User: The target is the DNA polymerase III delta N-terminal domain-containing protein from Candidatus Roizmanbacteria.

Target sequence: MIPLILIAKKDEEIKSFLKNYIVNNNFTRDRIFEIYPLKNEILISQIREIRKELMISSSLQRLFIIYNFDKATMEAQNAFLKSLEEGASKNQFLLTVENQHLLQQTIRSRSNLLNLRKPEYNPKNNDKDILFLKKLAGSTNFSFLSDPTLERVSREEAINFINTLILYYRSKLIQNPKYAAVLKRALSLKSLLESNNLNPQLCVDNLLIFIFKTFRMKE

Starting minibinder: MSMEEVELEYEIRQQIRKDRLELIKEWYEEQKEFLEEKIEDESVDDEEREAAKRMLKRYKRHYNKWEKAMEEEMEEAEEEFEELKKAA

Predicted structure:
């Protein structure tokens, strides 16, 4: 599975997110593995212990949480990257960082990034993006998605829209499992858009169609 | 950086590019199929059908542009790696 990188300075933000994430993905405590820094570093020996656990076969999804991974030595980061190549698709990695730029680009480019440091969403003045997202969730007619104002989206506009969408659905995550599916797709598309040359219009169009379909599917 | 480390980094980056091609192609085809179903659905009114046609045309154009750019990026990376091998 694609690793998730949480960017935050406050432990409260991380704890709040993790609580909801664990519940919504049905992780039991016996399937959650947590790694903390030793003397302000994540050491290669700690990553090697994760690799040993990965060699134990499991039919159930496991969650590996590595706190403060931006304090990992380069050797530890390289060992983690090798673990991603060897890991089964059932293992979900979650890394917390304060500074994402201390991570190798190869790790960031294989991961979904979620910045928890952003200020609370403020829906002042009938934000058109939020009004649009409400229509998208409730509308039965596809035609509003072809609106010419949604064409020729720039990279900056695409990133801003996806960020607004992430904040909106993150605030609603506990209400409906479909919000978690939408959030996962949005984070993946954002990562692809930021880390390489994914076309901004392709990204936005894919996400809009996906959301429209997702809210019209039967559970 | 040893040549072994250079080769490993190249292989990882190329595998990431390949994985992205496969993933975006899968997602593209899923949404393309949905749009095609809308276009062919007789119960859909003319406005919604025309919207689906416009969206499909735009979607195909941007996918093809991205696919070509990604393939070019992979070729450039391969050429750069082969140059480094010659220098070693």
């Amino acid at each position: 599975m694609i690793p998730l990188i949480l960017i935050a300075k406050k432990d409260e933000e991380i704890k709040s997110f993790l609580k909801n994430y664990i519940v919504n993905n049905n992780f039991t405590r016996d399937r959650i593995f947590e790694i903390y820094p030793l003397k302000n570093e994540i050491l290669i020996s700690q990553i090697r212990e994760i690799r040993k656990e990965l060699m134990i076969s499991s039919s159930l999804q496991r969650l590996f949480i590595i706190y403060n991974f931006d304090k990992a030595t380069m050797e530890a980061q390289n060992a983690f990257l090798k673990s991603l190549e060897e890991g089964a698709s059932k293992n979900q990695f979650l890394l917390t960082v304060e500074n994402q730029h201390l991570l190798q680009q190869t790790i960031r480019s294989r991961s979904n990034l979620l910045n928890l440091r952003k200020p609370e969403y403020n829906p002042k003045n009938n934000d058109k993006d939020i009004l649009f997202l409400k229509k998208l969730a409730g509308s039965t007619n596809f035609s509003f998605l072809s609106d010419p104002t949604l064409e020729r989206v720039s990279r900056e506009e695409a990133i801003n829209f996806i960020n607004t969408l992430i904040l909106y659905y993150r605030s609603k995550l506990i209400q409906n499992p479909k919000y978690a599916a939408v959030l996962k797709r949005a984070l993946s598309l954002k990562s692809l858009l930021e880390s390489n040359n994914l076309n901004p219009q392709l990204c936005v169009d894919n996400l809009l169609i996906f959301i429209f379909k997702t809210f019209r599917m039967k559970e | 950086m040893s040549m072994e480390e250079v080769e490993l980094e190249y292989e990882i980056r190329q595998q990431i590019r390949k994985d992205r091609l496969e993933l975006i192609k899968e997602w593209y085809e899923e949404q393309k199929e949905f749009l095609e179903e809308k276009i062919e659905d007789e119960s859909v009114d003319d406005e919604e059908r025309e919207a689906a046609k416009r969206m499909l045309k735009r979607y195909k154009r941007h996918y093809n542009k991205w696919e070509k750019a990604m393939e070019e990026e992979m070729e450039e990376a391969e050429e750069e790696f082969e140059e480094l091998k010659k220098a070693a």

Advisor: All structures and binding outcomes here are computed predictions, not measurements.

User: Does changing the binder's tryptophan 27 to methionine and phenylalanine 34 to leucine make it bind more tightly?

Advisor: No; predicted binding is far weaker. In helix 1, Trp27 rests against the target's Arg185, Ser188 and Leu189, and Phe34 against its Phe142, Ile209, Phe212 and Lys213. The variant cannot be placed reliably. Smaller side chains probably cover these surfaces poorly, though neither substitution is tested alone. The starting sequence remains the working design.

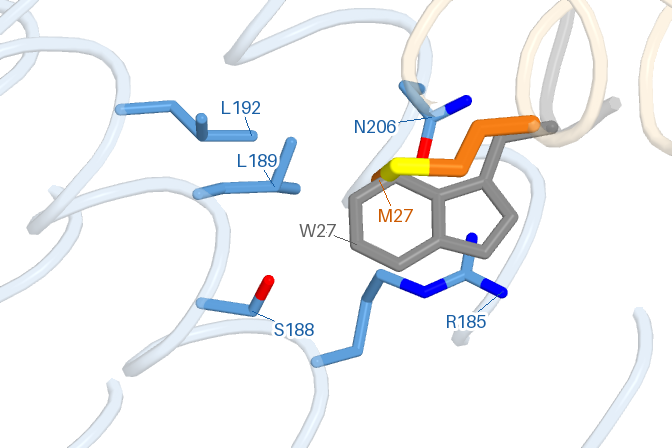
Tryptophan 27 to methionine, with the old side chain gray, the new one orange, and target residues including Arg185 and Leu189 blue. Each close-up shows one of several predicted models, with close polar atoms joined by dashes; the text counts only contacts that most of the models share.

User: Quick question: does glutamate 48 to aspartate improve binding?

Advisor: No, predicted binding stays about the same, so Glu48 stays. Either acid in this helix 2 position touches the target's Asn141 and Phe142 and hydrogen-bonds to the latter's backbone. Aspartate also bonds to the backbone of target Ser143, without evident benefit.

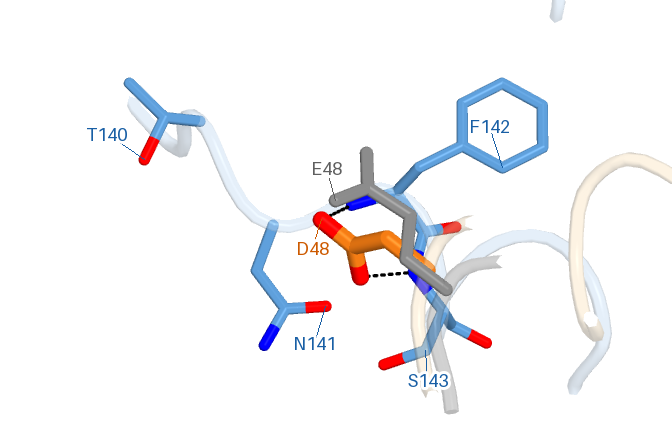
Glutamate 48 to aspartate, with target Asn141, Phe142 and Ser143.

User: Which way does affinity shift with isoleucine 16 to leucine and glutamate 73 to aspartate?

Advisor: Neither way; predicted affinity is essentially unchanged, and neither is kept. Position 16 in helix 1 loses contact with target Arg110, and position 73 in helix 2 stops grazing target Asn197, suggesting that these contacts contribute little here.

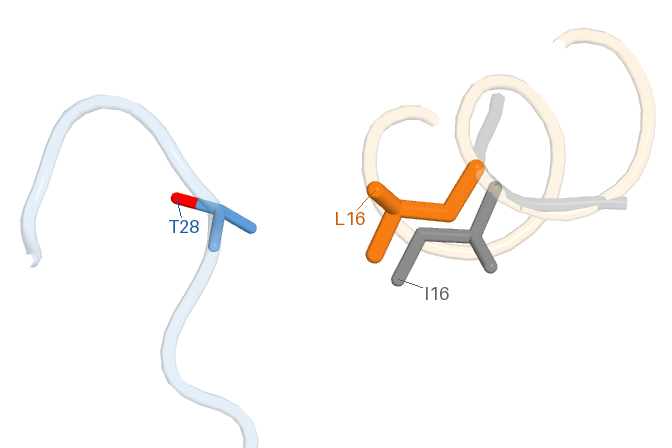
Isoleucine 16 to leucine, with the old binder laid onto the new pose and target Thr28 drawn.

User: Is binding tighter with leucine 8 to phenylalanine and glutamate 9 to glutamine?

Advisor: Yes, it is predicted to be tighter. Neither original residue, early in helix 1, holds a steady contact. Now Phe8 lies against target Lys82, and Gln9 brushes target Gln104 and Thr106. The ring may extend the interface by covering the lysine's hydrocarbon stem, but the two effects cannot be separated. Both enter the working design.

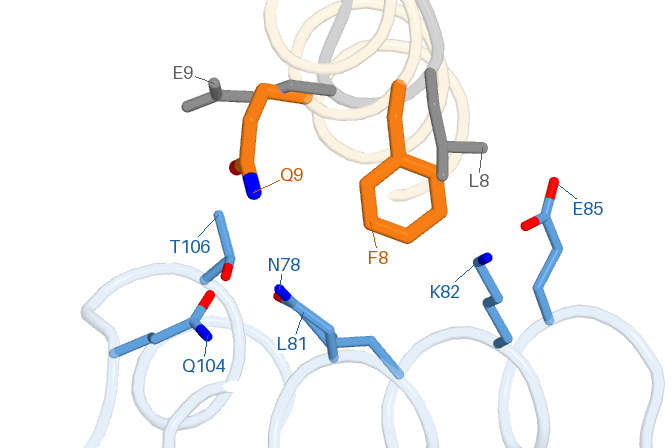
Leucine 8 to phenylalanine and glutamate 9 to glutamine, with target Lys82, Gln104 and Thr106.

User: Do lysine 38 to isoleucine, arginine 58 to threonine, histidine 62 to tyrosine and tryptophan 66 to valine help?

Advisor: No, modelled binding is far worse, with no dependable placement, and all are discarded. Lys38 in helix 1 only skims target Phe212. In helix 2, however, Arg58 forms salt bridges with target Glu151 and Asp205, His62 hydrogen-bonds to target Asn199, and Trp66 covers target Leu198 and Leu202. Losing charge pairing and nonpolar cover together is a plausible cause.

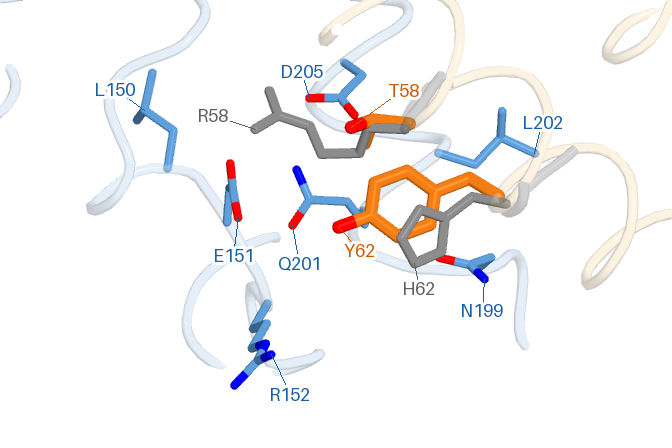
Arginine 58 to threonine and histidine 62 to tyrosine, laid onto the earlier design's pose, with target Glu151, Asn199 and Asp205.

User: Predict how methionine 55 to leucine shifts affinity.

Advisor: In neither direction; expected affinity holds level, and Met55 stays. In helix 2, leucine keeps methionine's contacts with target Leu145 and Ile209 but loses Phe142 and Asp205. New hydrogen bonds elsewhere, including binder Gln31 to target Lys213, may compensate.

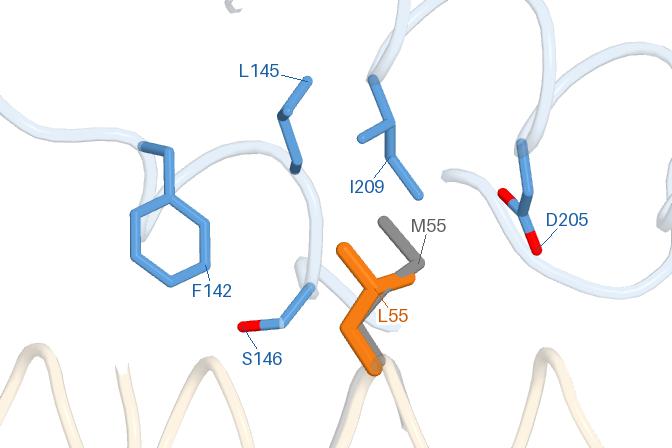
Methionine 55 to leucine, with target Phe142, Leu145, Asp205 and Ile209.

User: Does the variant with glutamine 31 to leucine, leucine 35 to methionine and tyrosine 63 to phenylalanine bind more tightly?

Advisor: No; computed binding is weaker, so it is dropped. In helix 1, position 31 keeps target Ile209 and trades Phe210 for Leu202 and Asn206, while position 35 leaves target Phe142 for glancing contacts. In helix 2, position 63 loosens against target Leu202. Poorer nonpolar fit or the loss of polar groups could be responsible.

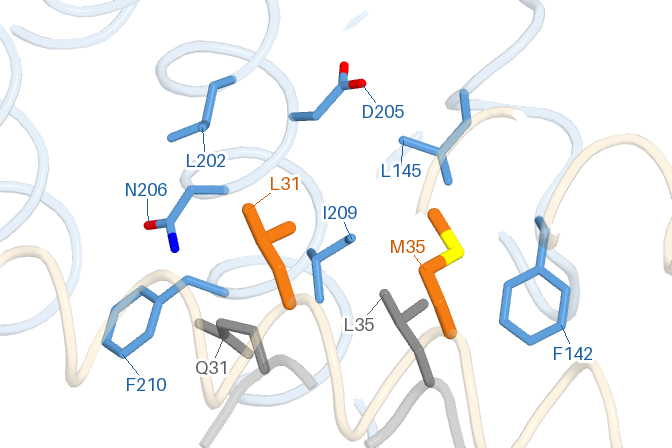
Glutamine 31 to leucine and leucine 35 to methionine, with target Phe142, Asn206 and Ile209.

User: Does glutamate 30 to aspartate make it bind better?

Advisor: Yes, predicted binding goes up. The shorter acid in helix 1 switches its salt bridge from target Arg185 to Lys213, and binder Gln31 gains a hydrogen bond to that arginine. This arrangement may suit the two positive side chains better. Asp30 joins the working design.

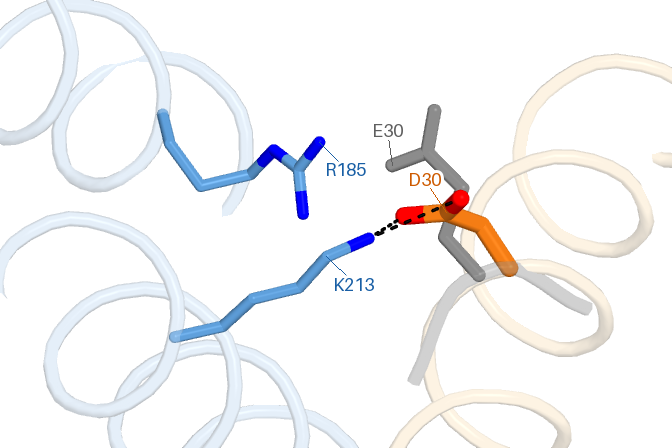
Glutamate 30 to aspartate, with target Arg185 and Lys213.

User: Where does affinity go with arginine 20 to lysine, glutamine 31 to aspartate and histidine 62 to asparagine?

Advisor: Upward; affinity is predicted to rise. Lys20 in helix 1 keeps target Leu192, exchanges Asn197 for Asn196 and bonds to the Ser109 backbone. Asp31 gives up glutamine's hydrogen bonds but takes over from binder Asp30 in pairing with target Lys213. Asn62 bonds to target Asn199, where histidine used its backbone. Better polar matching may explain the joint gain, and all three are carried forward.

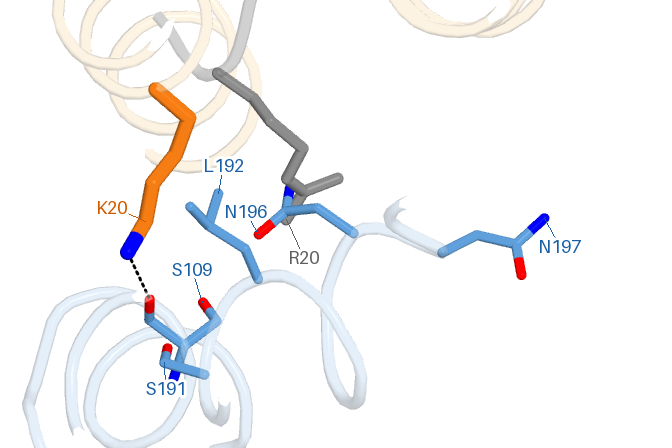
Arginine 20 to lysine, with target Ser109, Leu192 and Asn196.

User: Do isoleucine 12 to histidine, arginine 54 to tyrosine and asparagine 62 to histidine tighten binding?

Advisor: No, predicted binding is essentially unchanged. In helix 2, Tyr54 settles against target Ser146, which arginine only grazes, and bonds to Glu151. But position 12 in helix 1 loses target Thr106, position 62 loses target Asn199, and binder Phe8 leaves target Leu81 and Lys82. Gains and losses may cancel, and nothing is kept.

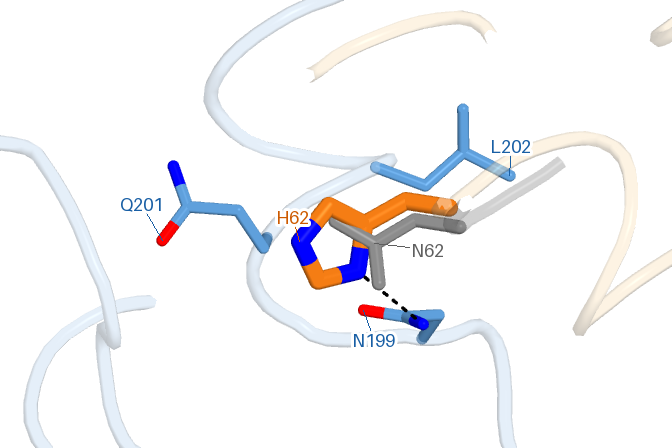
Asparagine 62 to histidine, with target Asn199, Gln201 and Leu202.

User: Is binding better with arginine 54 to lysine, methionine 55 to leucine and tyrosine 63 to phenylalanine?

Advisor: No, modelled binding stays about the same. These conservative substitutions leave position 55 against target Phe142, Asp205 and Ile209, and position 63 just reaching target Leu202. Lys54 adds a salt bridge to target Glu151 without a net gain, so the working design stands.

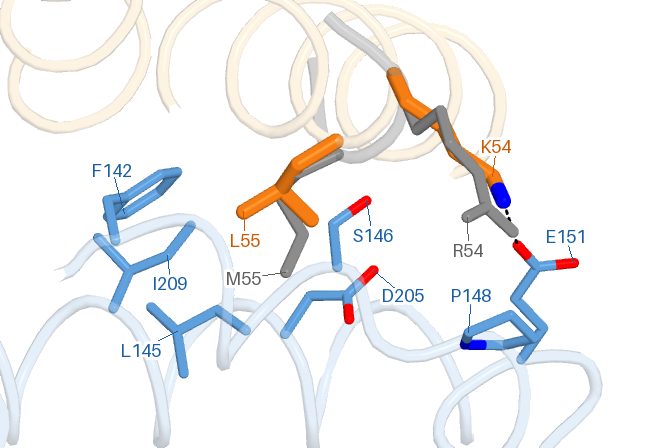
Methionine 55 to leucine and arginine 54 to lysine, with target Phe142, Glu151 and Ile209.

User: Predict the shift for tryptophan 27 to arginine, methionine 55 to leucine and tyrosine 59 to glutamine.

Advisor: Downward; predicted affinity drops steeply, and the variant is set aside. Arg27 loses tryptophan's contact with target Leu189 and brings a positive charge near target Arg185. In helix 2, Gln59 keeps target Asp205 but loses Leu202, Asn206 and Ile209. Since Leu55 alone is neutral in an earlier variant, repulsion and lost aromatic surface are the likelier causes.

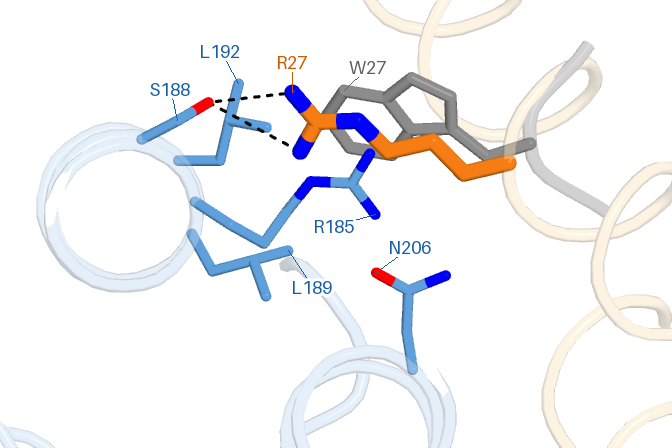
Tryptophan 27 to arginine, with the old binder laid onto the new pose and target Arg185, Ser188 and Leu189 drawn.

User: Is binding tighter with aspartate 31 to glutamine, arginine 54 to glutamine and tyrosine 59 to phenylalanine?

Advisor: No; it is predicted to be weaker, so none is adopted. Gln31 bonds to target Asn206 but forfeits the salt bridge to Lys213. Position 54 loses its faint touch on target Ser146. Phe59 keeps tyrosine's neighbours but lacks the hydroxyl to bond with target Asn206. Binder Gln9 and Arg13 also lose target Thr106, so no single loss can be blamed.

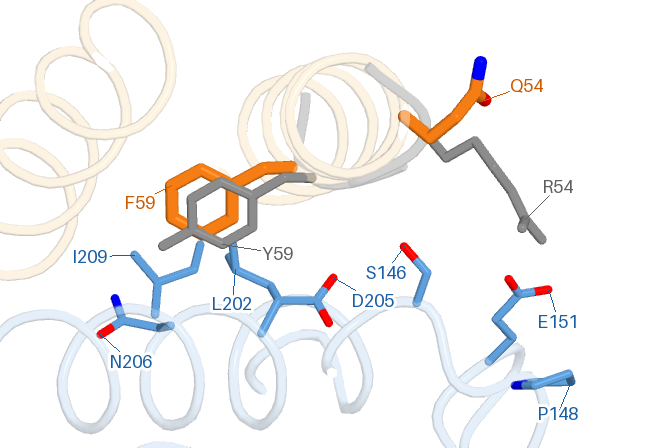
Tyrosine 59 to phenylalanine and arginine 54 to glutamine, with target Ser146, Leu202 and Asn206.

User: Do arginine 13 to glutamine, arginine 17 to aspartate, isoleucine 24 to methionine and tyrosine 59 to leucine improve binding?

Advisor: Yes, computed binding goes up. Along helix 1, Gln13 trades contact with target Thr106 for a hydrogen bond to Ser109, and previously unengaged position 17 bonds to target Asn196. The longer Met24 moves from target Leu192 to Leu198, Leu202 and Asn206. These gains apparently outweigh the losses: Leu59 retains only a light touch on target Leu202, and Asp31 swaps its salt bridge for a hydrogen bond to target Asn206. All four enter the working design.

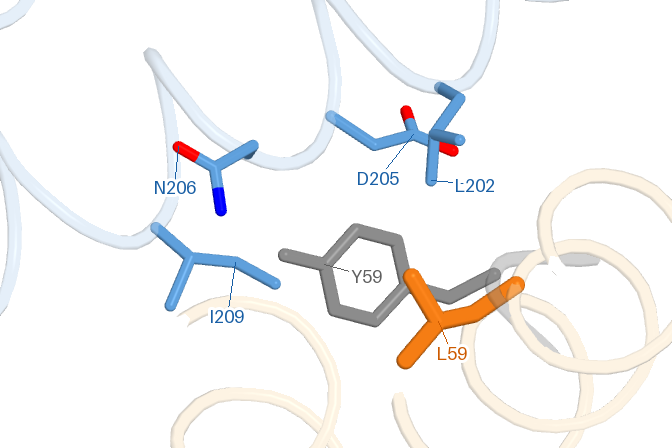
Tyrosine 59 to leucine, with target Leu202, Asp205, Asn206 and Ile209.

User: Which way do aspartate 30 to glutamate, leucine 35 to tyrosine and methionine 55 to leucine move affinity?

Advisor: Neither way; expected affinity is about the same, and they are not kept. Position 30 remains marginal near target Lys213, Tyr35 meets target Phe142 and Ile209 as leucine does, and Leu55 trades target Ile209 for Ser146. The nonpolar patch seems similarly covered either way.

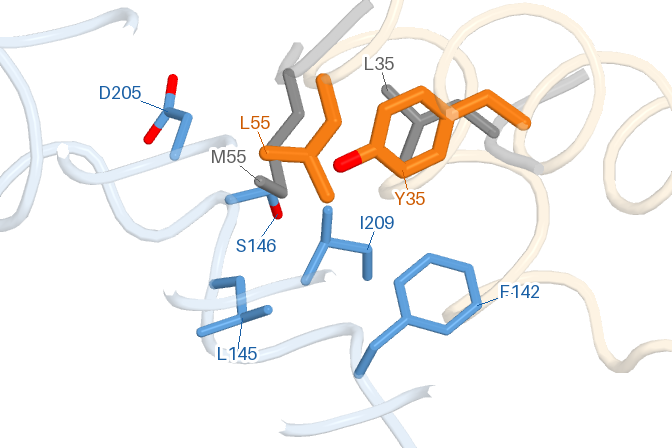
Methionine 55 to leucine and leucine 35 to tyrosine, with target Phe142, Leu145 and Ile209.

User: Which design is best overall, and what does this target want?

Advisor: The current working design, with a confidently modelled interface and far better predicted binding than the start: MSMEEVEFQYEIQQQIDKDKLELMKEWYEDDKEFLEEKIEDESVDDEEREAAKRMLKRLKRNYNKWEKAMEEEMEEAEEEFEELKKAA

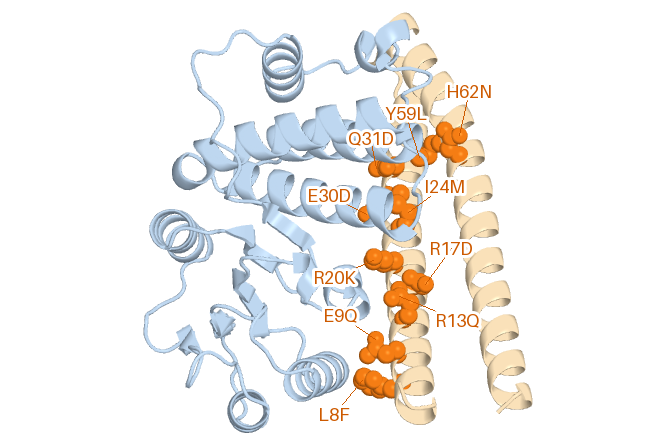
The final complex, with the target pale blue, the binder pale orange and side chains that differ from the start as orange spheres.

It carries Phe8, Gln9, Gln13, Asp17, Lys20, Met24, Asp30, Asp31, Leu59 and Asn62. Only Asp30 is tested alone, so the other individual roles are inferred.

The predictions favor large nonpolar binder side chains over the target's hydrophobic patches: Trp27 at Leu189; Phe34, Leu35 and Met55 around Phe142 and Ile209; Met24 and Trp66 at Leu198; and Phe8 at Leu81 and Lys82. Around these they favor matched polar groups on the binder: a positive Arg58 facing Glu151 and Asp205, glutamines 9 and 13 bonding to Thr106 and Ser109, Asp17 and Lys20 bonding to Asn196, and Asp31 bonding to Asn206.

Binder position 55 tolerates leucine, as does 59 alongside the helix 1 substitutions. The predictions disfavor variants that shrink the binder's aromatics at 27 and 34, put a positive residue 27 beside target Arg185, or remove binder Arg58 and Trp66 together.